# Fitting a minibinder to a SnoaL-like protein

A methionine, flexible and greasy, sits on a strand of our target, a SnoaL-like protein from Glycomyces, in a site where hydrophobic and charged side chains mingle. Everything said here about structures and binding comes from computational prediction rather than measurement.

The target, possibly one domain of the protein: MHCRKEIAPNPRQAVSYSCFFLNVLTGRKPASEARLFATDEGWAAFARVRRRVPGHFSQVRVRKATLPTATTAEVVAMVENGRSHLAMTFSFTATQHGWRLAHCELLDRTQPRHLL

The starting 65-residue minibinder: QAPRRRRRVTIIPDRGGDYFFVQLQLGDRRFRLFLSRSELEELLRRLPGVPYHIDNDFEDYEVDV

Co-folded model of the target and the binder:
């Protein structure tokens, strides 16, 4: 087996990783395929998001992928489910075995008065 | 390392322009929000003097559902 030093992905790779997890949420891919590409913490976070997400989406778009460090990627996706609008974030980290989902969040609409 | 910003708002609009992913940096703390236009306007009103940036430089990659 040839192990290469992992290079930080470009934003397009981060988009592809996020699309893979989004396809699990939409039911186009089985969850068993995704488990290997998440850390224990990332999978736990993803499982929590899966329980909160409605059974289908009408539209999903990845809007932004960034590389805050050489070993991390962050992705924002926007999701419609009927008349509901949601955002999701995915955080990936580099490991010796490749990139893994390290965290994700589902963001409902938030009233600013609760922030300050 | 990279300079640390004290306060900044980064705004990523939805394609329709009605909803916004917002990252609010306050010192070492970061908040991620998903806001309507009126909620975003309220947030910015509560943060006078905080620079904000609307990030339209992104990939808009649609996922089949």
């Amino acid at each position: 087996m040839h192990c290469r030093k992992e290079i930080a992905p470009n934003p397009r790779q981060a988009v592809s990783y996020s699309c893979f997890f989004l396809n699990v949420l939409t039911g186009r891919k089985p969850a068993s395929e995704a488990r290997l590409f998440a850390t224990d913490e990332g999978w736990a976070a993803f499982a929590r998001v899966r329980r909160r997400v409605p059974g289908h989406f009408s539209q999903v778009r990845v809007r932004k992928a960034t590389l805050p460090t050489a070993t991390t990627a962050e992705v924002v996706a926007m999701v419609e489910n009927g008349r509901s609008h949601l955002a999701m974030t995915f955080s990936f980290t580099a490991t010796q075995h490749g990139w893994r989902l390290a965290h994700c969040e589902l963001l409902d609409r938030t009233q600013p008065r609760h922030l300050l | 390392q990279a300079p640390r910003r004290r306060r900044r708002v980064t705004i990523i609009p939805d394609r329709g322009g009605d909803y916004f992913f917002v990252q609010l940096q306050l010192g070492d703390r970061r908040f991620r929000l998903f806001l309507s236009r009126s909620e975003l306007e309220e947030l910015l009103r509560r943060l006078p003097g905080v620079p904000y940036h609307i990030d339209n430089d992104f990939e808009d990659y649609e996922v089949d559902v």

Each round mutates the template, the best binder so far, and is judged against it.

## The tail and the core

Round 1. Binder E59, in the C-terminal tail, only grazes target V15, V62 and R63. How would binding shift with E59I?

Prediction: It would probably strengthen. I59 rests against target R63 and pairs backbones with it, perhaps because isoleucine favors an extended chain. This becomes the template.

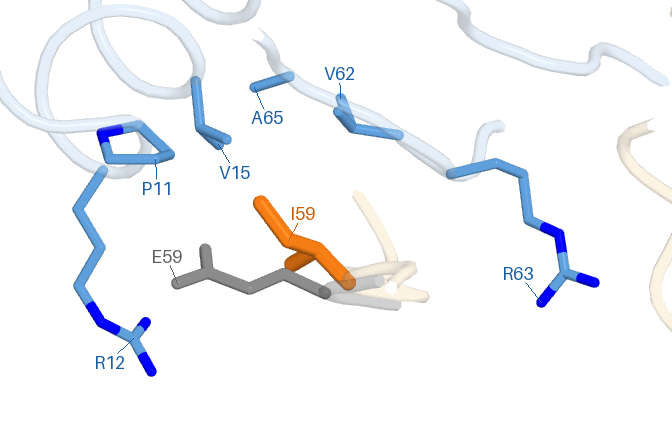
E59I near target V15, V62 and R63, with the old side chain gray, the new one orange and target residues blue. These views use one predicted model apiece and draw its polar contacts as dashes; the discussion ignores those that don't recur across predictions.

Round 2. Binder R46, on the helix, brushes target L116, while binder E62 skims target Q59, V60 and R61. Does R46Y with E62M raise, lower or preserve binding?

Prediction: It lowers it sharply. No reliable complex emerges, and such faint original contacts do not explain why.

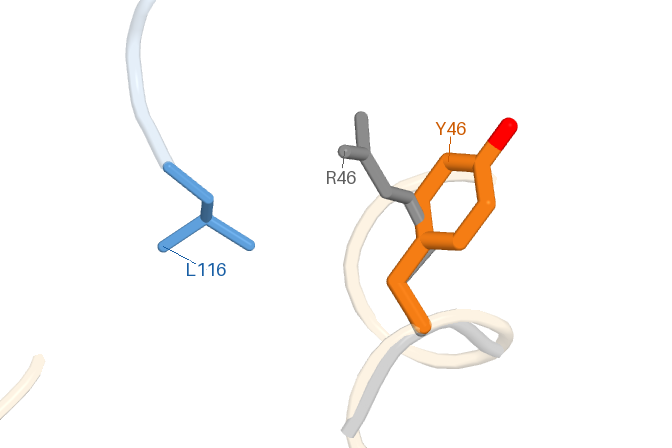
R46Y, overlaid on the template's pose, beside target L116.

Round 3. On binder strand 3, R30 forms a salt bridge with target E74, and L33 leans on target L115. Is binding preserved with R30Y and L33N?

Prediction: No, it is reduced. Y30 finds no lasting partner, and N33 hydrogen-bonds to target T110. That bond may not repay the lost charge pair and hydrophobic contact.

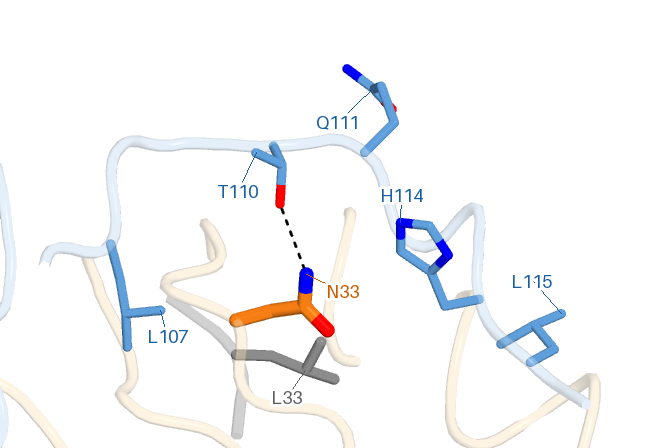
L33N near target L107, T110 and L115.

Round 4. Binder D14 touches target M78 near the like-charged E80, binder F34 lies across target M78, H85, L86 and A87, and binder F58 meets target R63. How would binding shift with D14E, F34I and F58H?

Prediction: It would likely weaken greatly, with no dependable pose. Isoleucine may be too small to replace the broad ring at 34, though any of the three could be responsible.

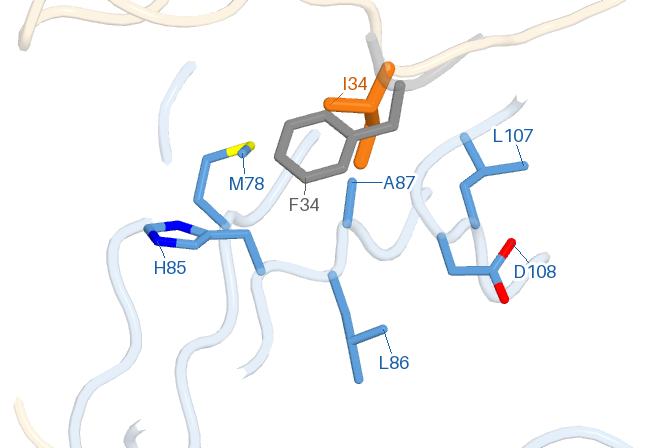
F34I beside target M78, H85, L86 and A87.

## Strand 2 and the tail

Round 5. On binder strand 2, F21 sits against target V76, T89 and L107, while Q25 has no regular partner. Do F21Y and Q25I raise, lower or preserve binding?

Prediction: They raise it, and both are kept. Y21 has the same neighbors and I25 still makes no steady contact, but binder residues 33 to 35 now engage target T110. The sheet may sit better, through either mutation.

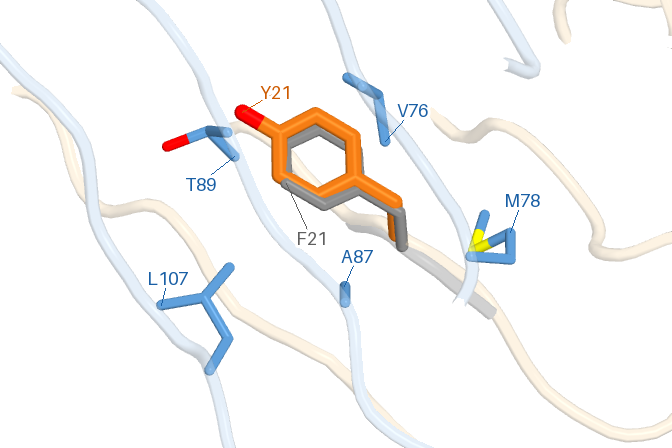
F21Y against target V76, T89 and L107.

Round 6. Binder Y19 touches target H85 and R109, Y21 covers the patch just described, and binder D57 makes a backbone hydrogen bond to target K64. Is binding preserved with Y19N, Y21W and D57R?

Prediction: Yes, essentially, so the template stays. On the target, N19 retains only H85, W21 touches V76 and hydrogen-bonds to T89, and R57 keeps the backbone bond. The patch seems to accept a larger ring, although gains and losses may cancel.

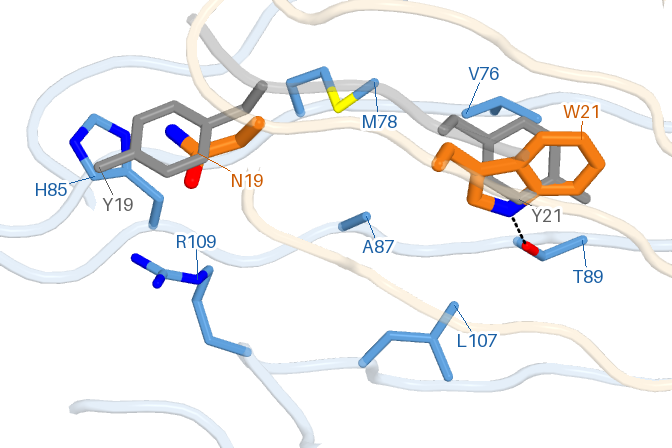
Y21W and Y19N near target V76, H85, T89 and R109.

Round 7. Binder Y61 rests on target C19 and pairs backbones with target V62. How would binding shift with Y61F?

Prediction: It would probably not shift, and the mutation is dropped. F61 keeps those contacts and reaches target V15, suggesting that the hydroxyl is dispensable.

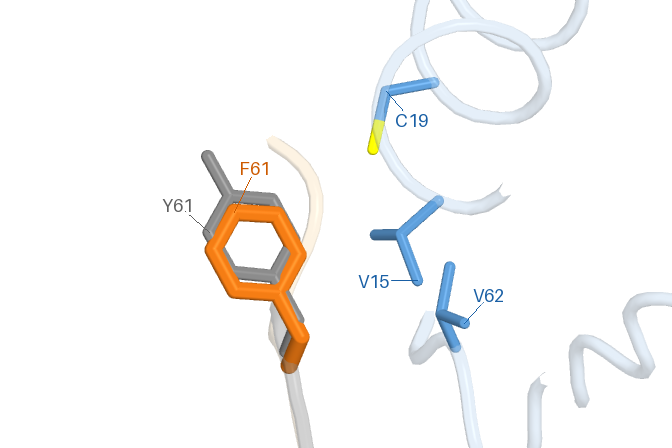
Y61F beside target V15, C19 and V62.

Round 8. Binder V9, on strand 1, has no steady hold on the target, whereas Y21 contacts target V76, T89 and L107. Do V9R and Y21F raise, lower or preserve binding?

Prediction: They lower it drastically, leaving no trustworthy pose. Earlier templates dock with F21, so suspicion falls on R9, whose charge might disturb the binder's fold. This round cannot separate them.

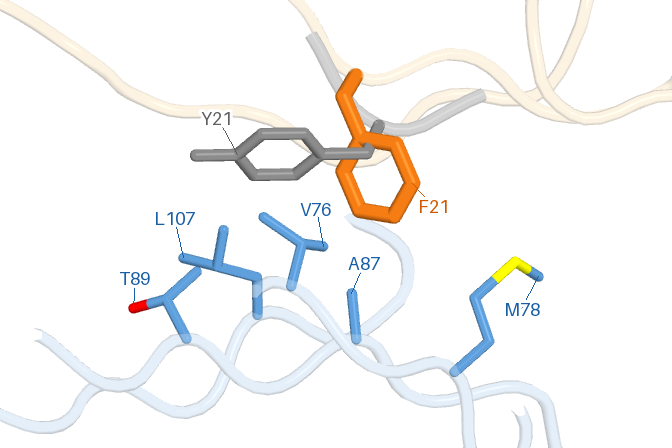
Y21F near target V76, T89 and L107.

Round 9. Binder D60 forms salt bridges with target R61 and R63. Is binding preserved with D60S?

Prediction: No, it is reduced. S60 barely reaches target R61 and V62, and neighboring I59 loses its packing on target V62 and R63. The negative charge probably holds the tail against these arginines.

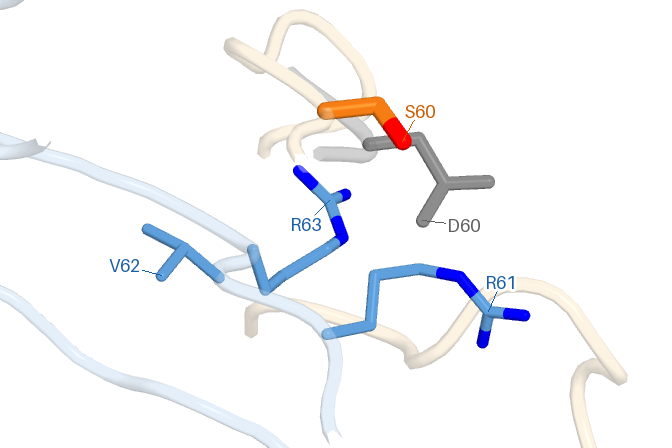
D60S beside target R61, V62 and R63.

Round 10. Binder L33 touches target T110 and L115, binder F58 target R63, and binder E62 target R61. How would binding shift with L33M, F58P and E62R?

Prediction: It would probably strengthen, and all three join the template. M33 just grazes target L107, P58 stays on target R63, and R62 lies against target R61 despite their like charges. Binder I12 and I59 gain contacts, while strand 3 loosens from target T110. Proline may stiffen the tail, but the contacts offer no clear explanation.

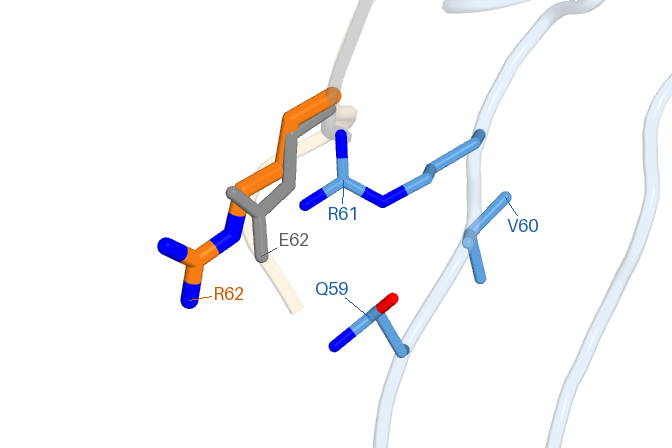
E62R near target Q59, V60 and R61.

## Strand 3, the loops and the helix

Round 11. Binder F34 spans target M78, H85 to A87 and L107, binder E39 touches target P112, and binder D64 skims target N23 and R28. Do F34W, E39Q and D64E raise, lower or preserve binding?

Prediction: They preserve it, and none is kept. W34 adds target D108 and hydrogen bonds to target H85 and T110, Q39 bonds to the T110 backbone, and E64 forms a salt bridge with target R28. A richer interface need not predict tighter binding, perhaps because burying polar groups has a cost.

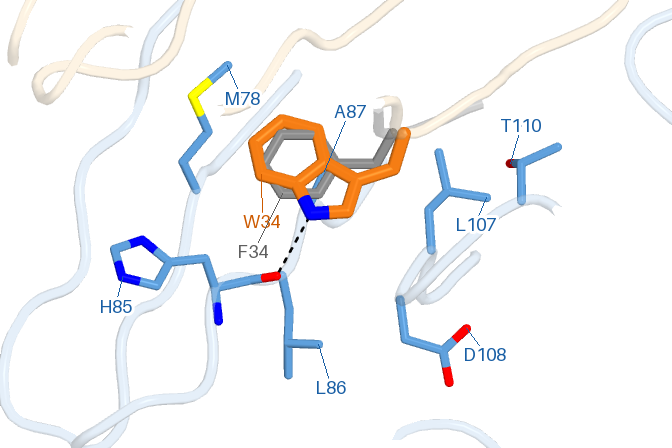
F34W among target M78, H85, L107, D108 and T110.

Round 12. Binder D18, in a loop, has no consistent target partner. Is binding preserved with D18N?

Prediction: Yes, essentially, and the template stands. N18 also stays clear of the target, so charge here probably matters little.

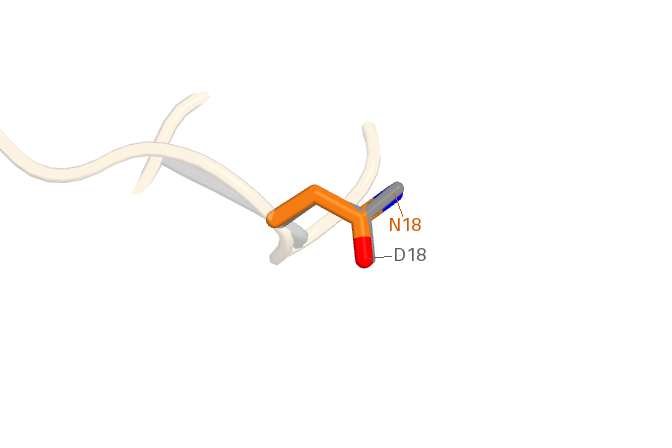
D18N, with no target residue close enough to draw.

Round 13. Binder R32 forms a salt bridge with target E74, while binder V63 nestles against target L22 and V60, pairing backbones with the latter. How would binding shift with R32E and V63M?

Prediction: It would likely weaken greatly. E32 loses the bridge and only brushes target T89, E105 and L107, whereas M63 keeps its contacts and adds target C19 and N23. An acid placed near target glutamates is the likelier cause, though methionine could crowd its site.

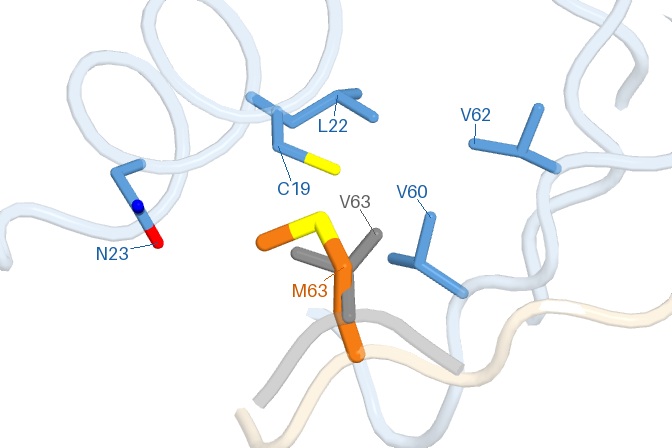
V63M among target C19, L22, N23 and V60.

Round 14. Binder R62 lies against the like-charged target R61. Does R62Q raise, lower or preserve binding?

Prediction: It preserves it, so R62 stays. Q62 keeps the packing and adds a hydrogen bond to target R61. Any repulsion here appears mild.

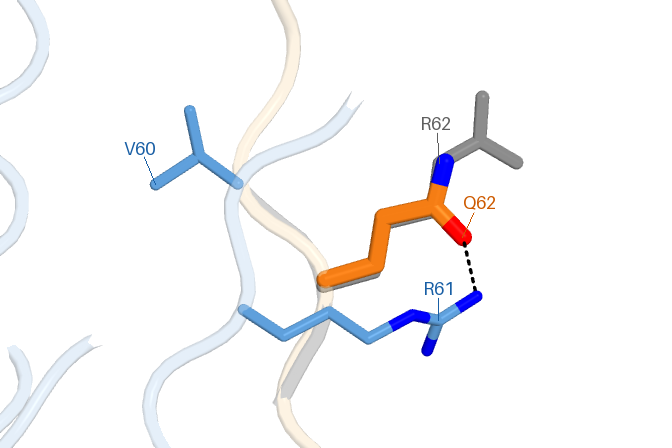
R62Q beside target V60 and R61.

Round 15. Binder D14 makes a backbone hydrogen bond to target R63 and sits near target E80, while Y21 covers target V76, T89 and L107. Is binding preserved with D14Q and Y21L?

Prediction: No, it is greatly reduced, and no convincing complex forms. Leucine may underfill the patch, or the loop may need aspartate, which is also replaced in round 4.

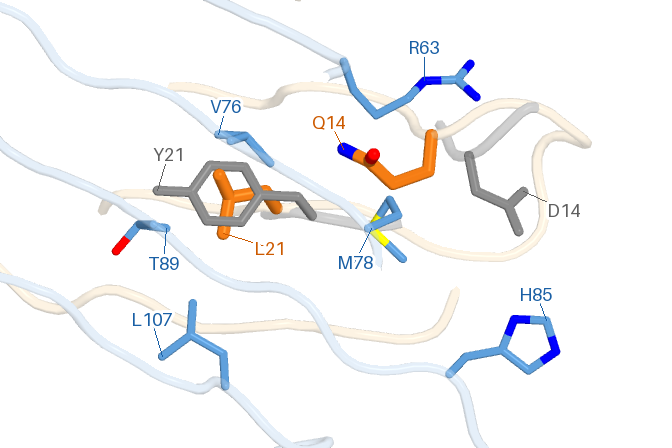
Y21L and D14Q near target R63, V76, T89 and L107.

Round 16. Binder E39, on the helix, touches target P112. How would binding shift with E39T?

Prediction: It would probably strengthen, and the mutation is kept. T39 meets target P112 and L115, binder F34 reaches target D108 and regains backbone pairing with target T110, and binder L35 returns to T110. The compact threonine may let this target loop settle closer.

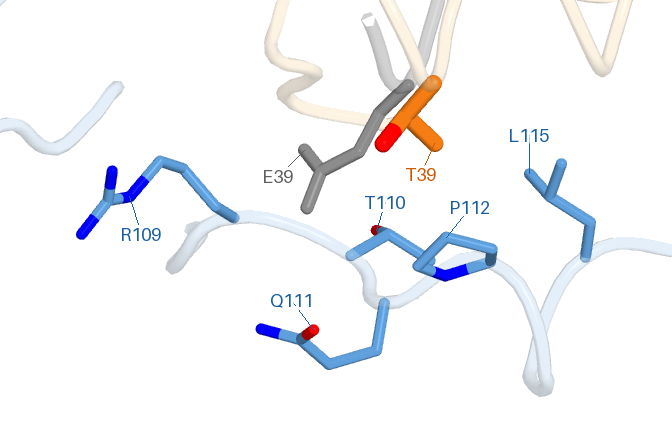
E39T beside target T110, P112 and L115.

## The whole interface

The best design carries F21Y, Q25I, L33M, E39T, F58P, E59I and E62R. It is predicted to bind far better than the start, with a confidently modelled interface.

Its sequence: QAPRRRRRVTIIPDRGGDYFYVQLILGDRRFRMFLSRSTLEELLRRLPGVPYHIDNDPIDYRVDV

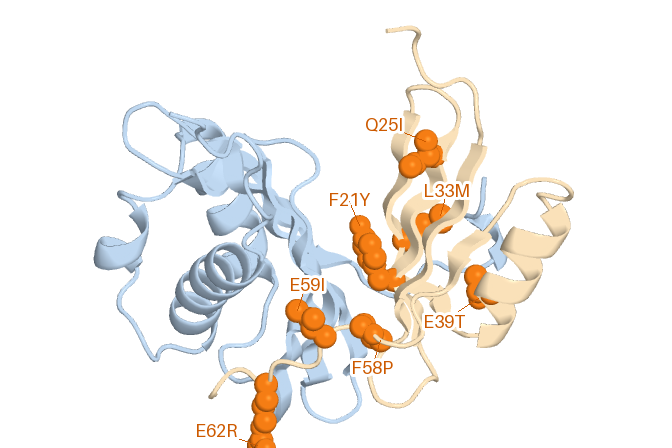
The final complex, with the target pale blue, the binder pale orange and side chains that differ from the start as orange spheres.

What does this target want? The predictions favor a tail that pairs backbones with target V60 to R63, with isoleucine at binder position 59, aspartate at 60 and either tyrosine or phenylalanine at 61. They also favor a compact threonine at 39, against target P112 and L115. Less certainly, since these positions change only alongside others, they favor aromatic rings at 21 and 34, over the surface around target V76, M78 and L107, and arginines at 30 and 32 facing target E74.

The predictions argue against removing the charge at binder position 60. More tentatively, they warn against an acid at 32, smaller aliphatic residues at 21 or 34, arginine at 9, and replacing D14 or R46.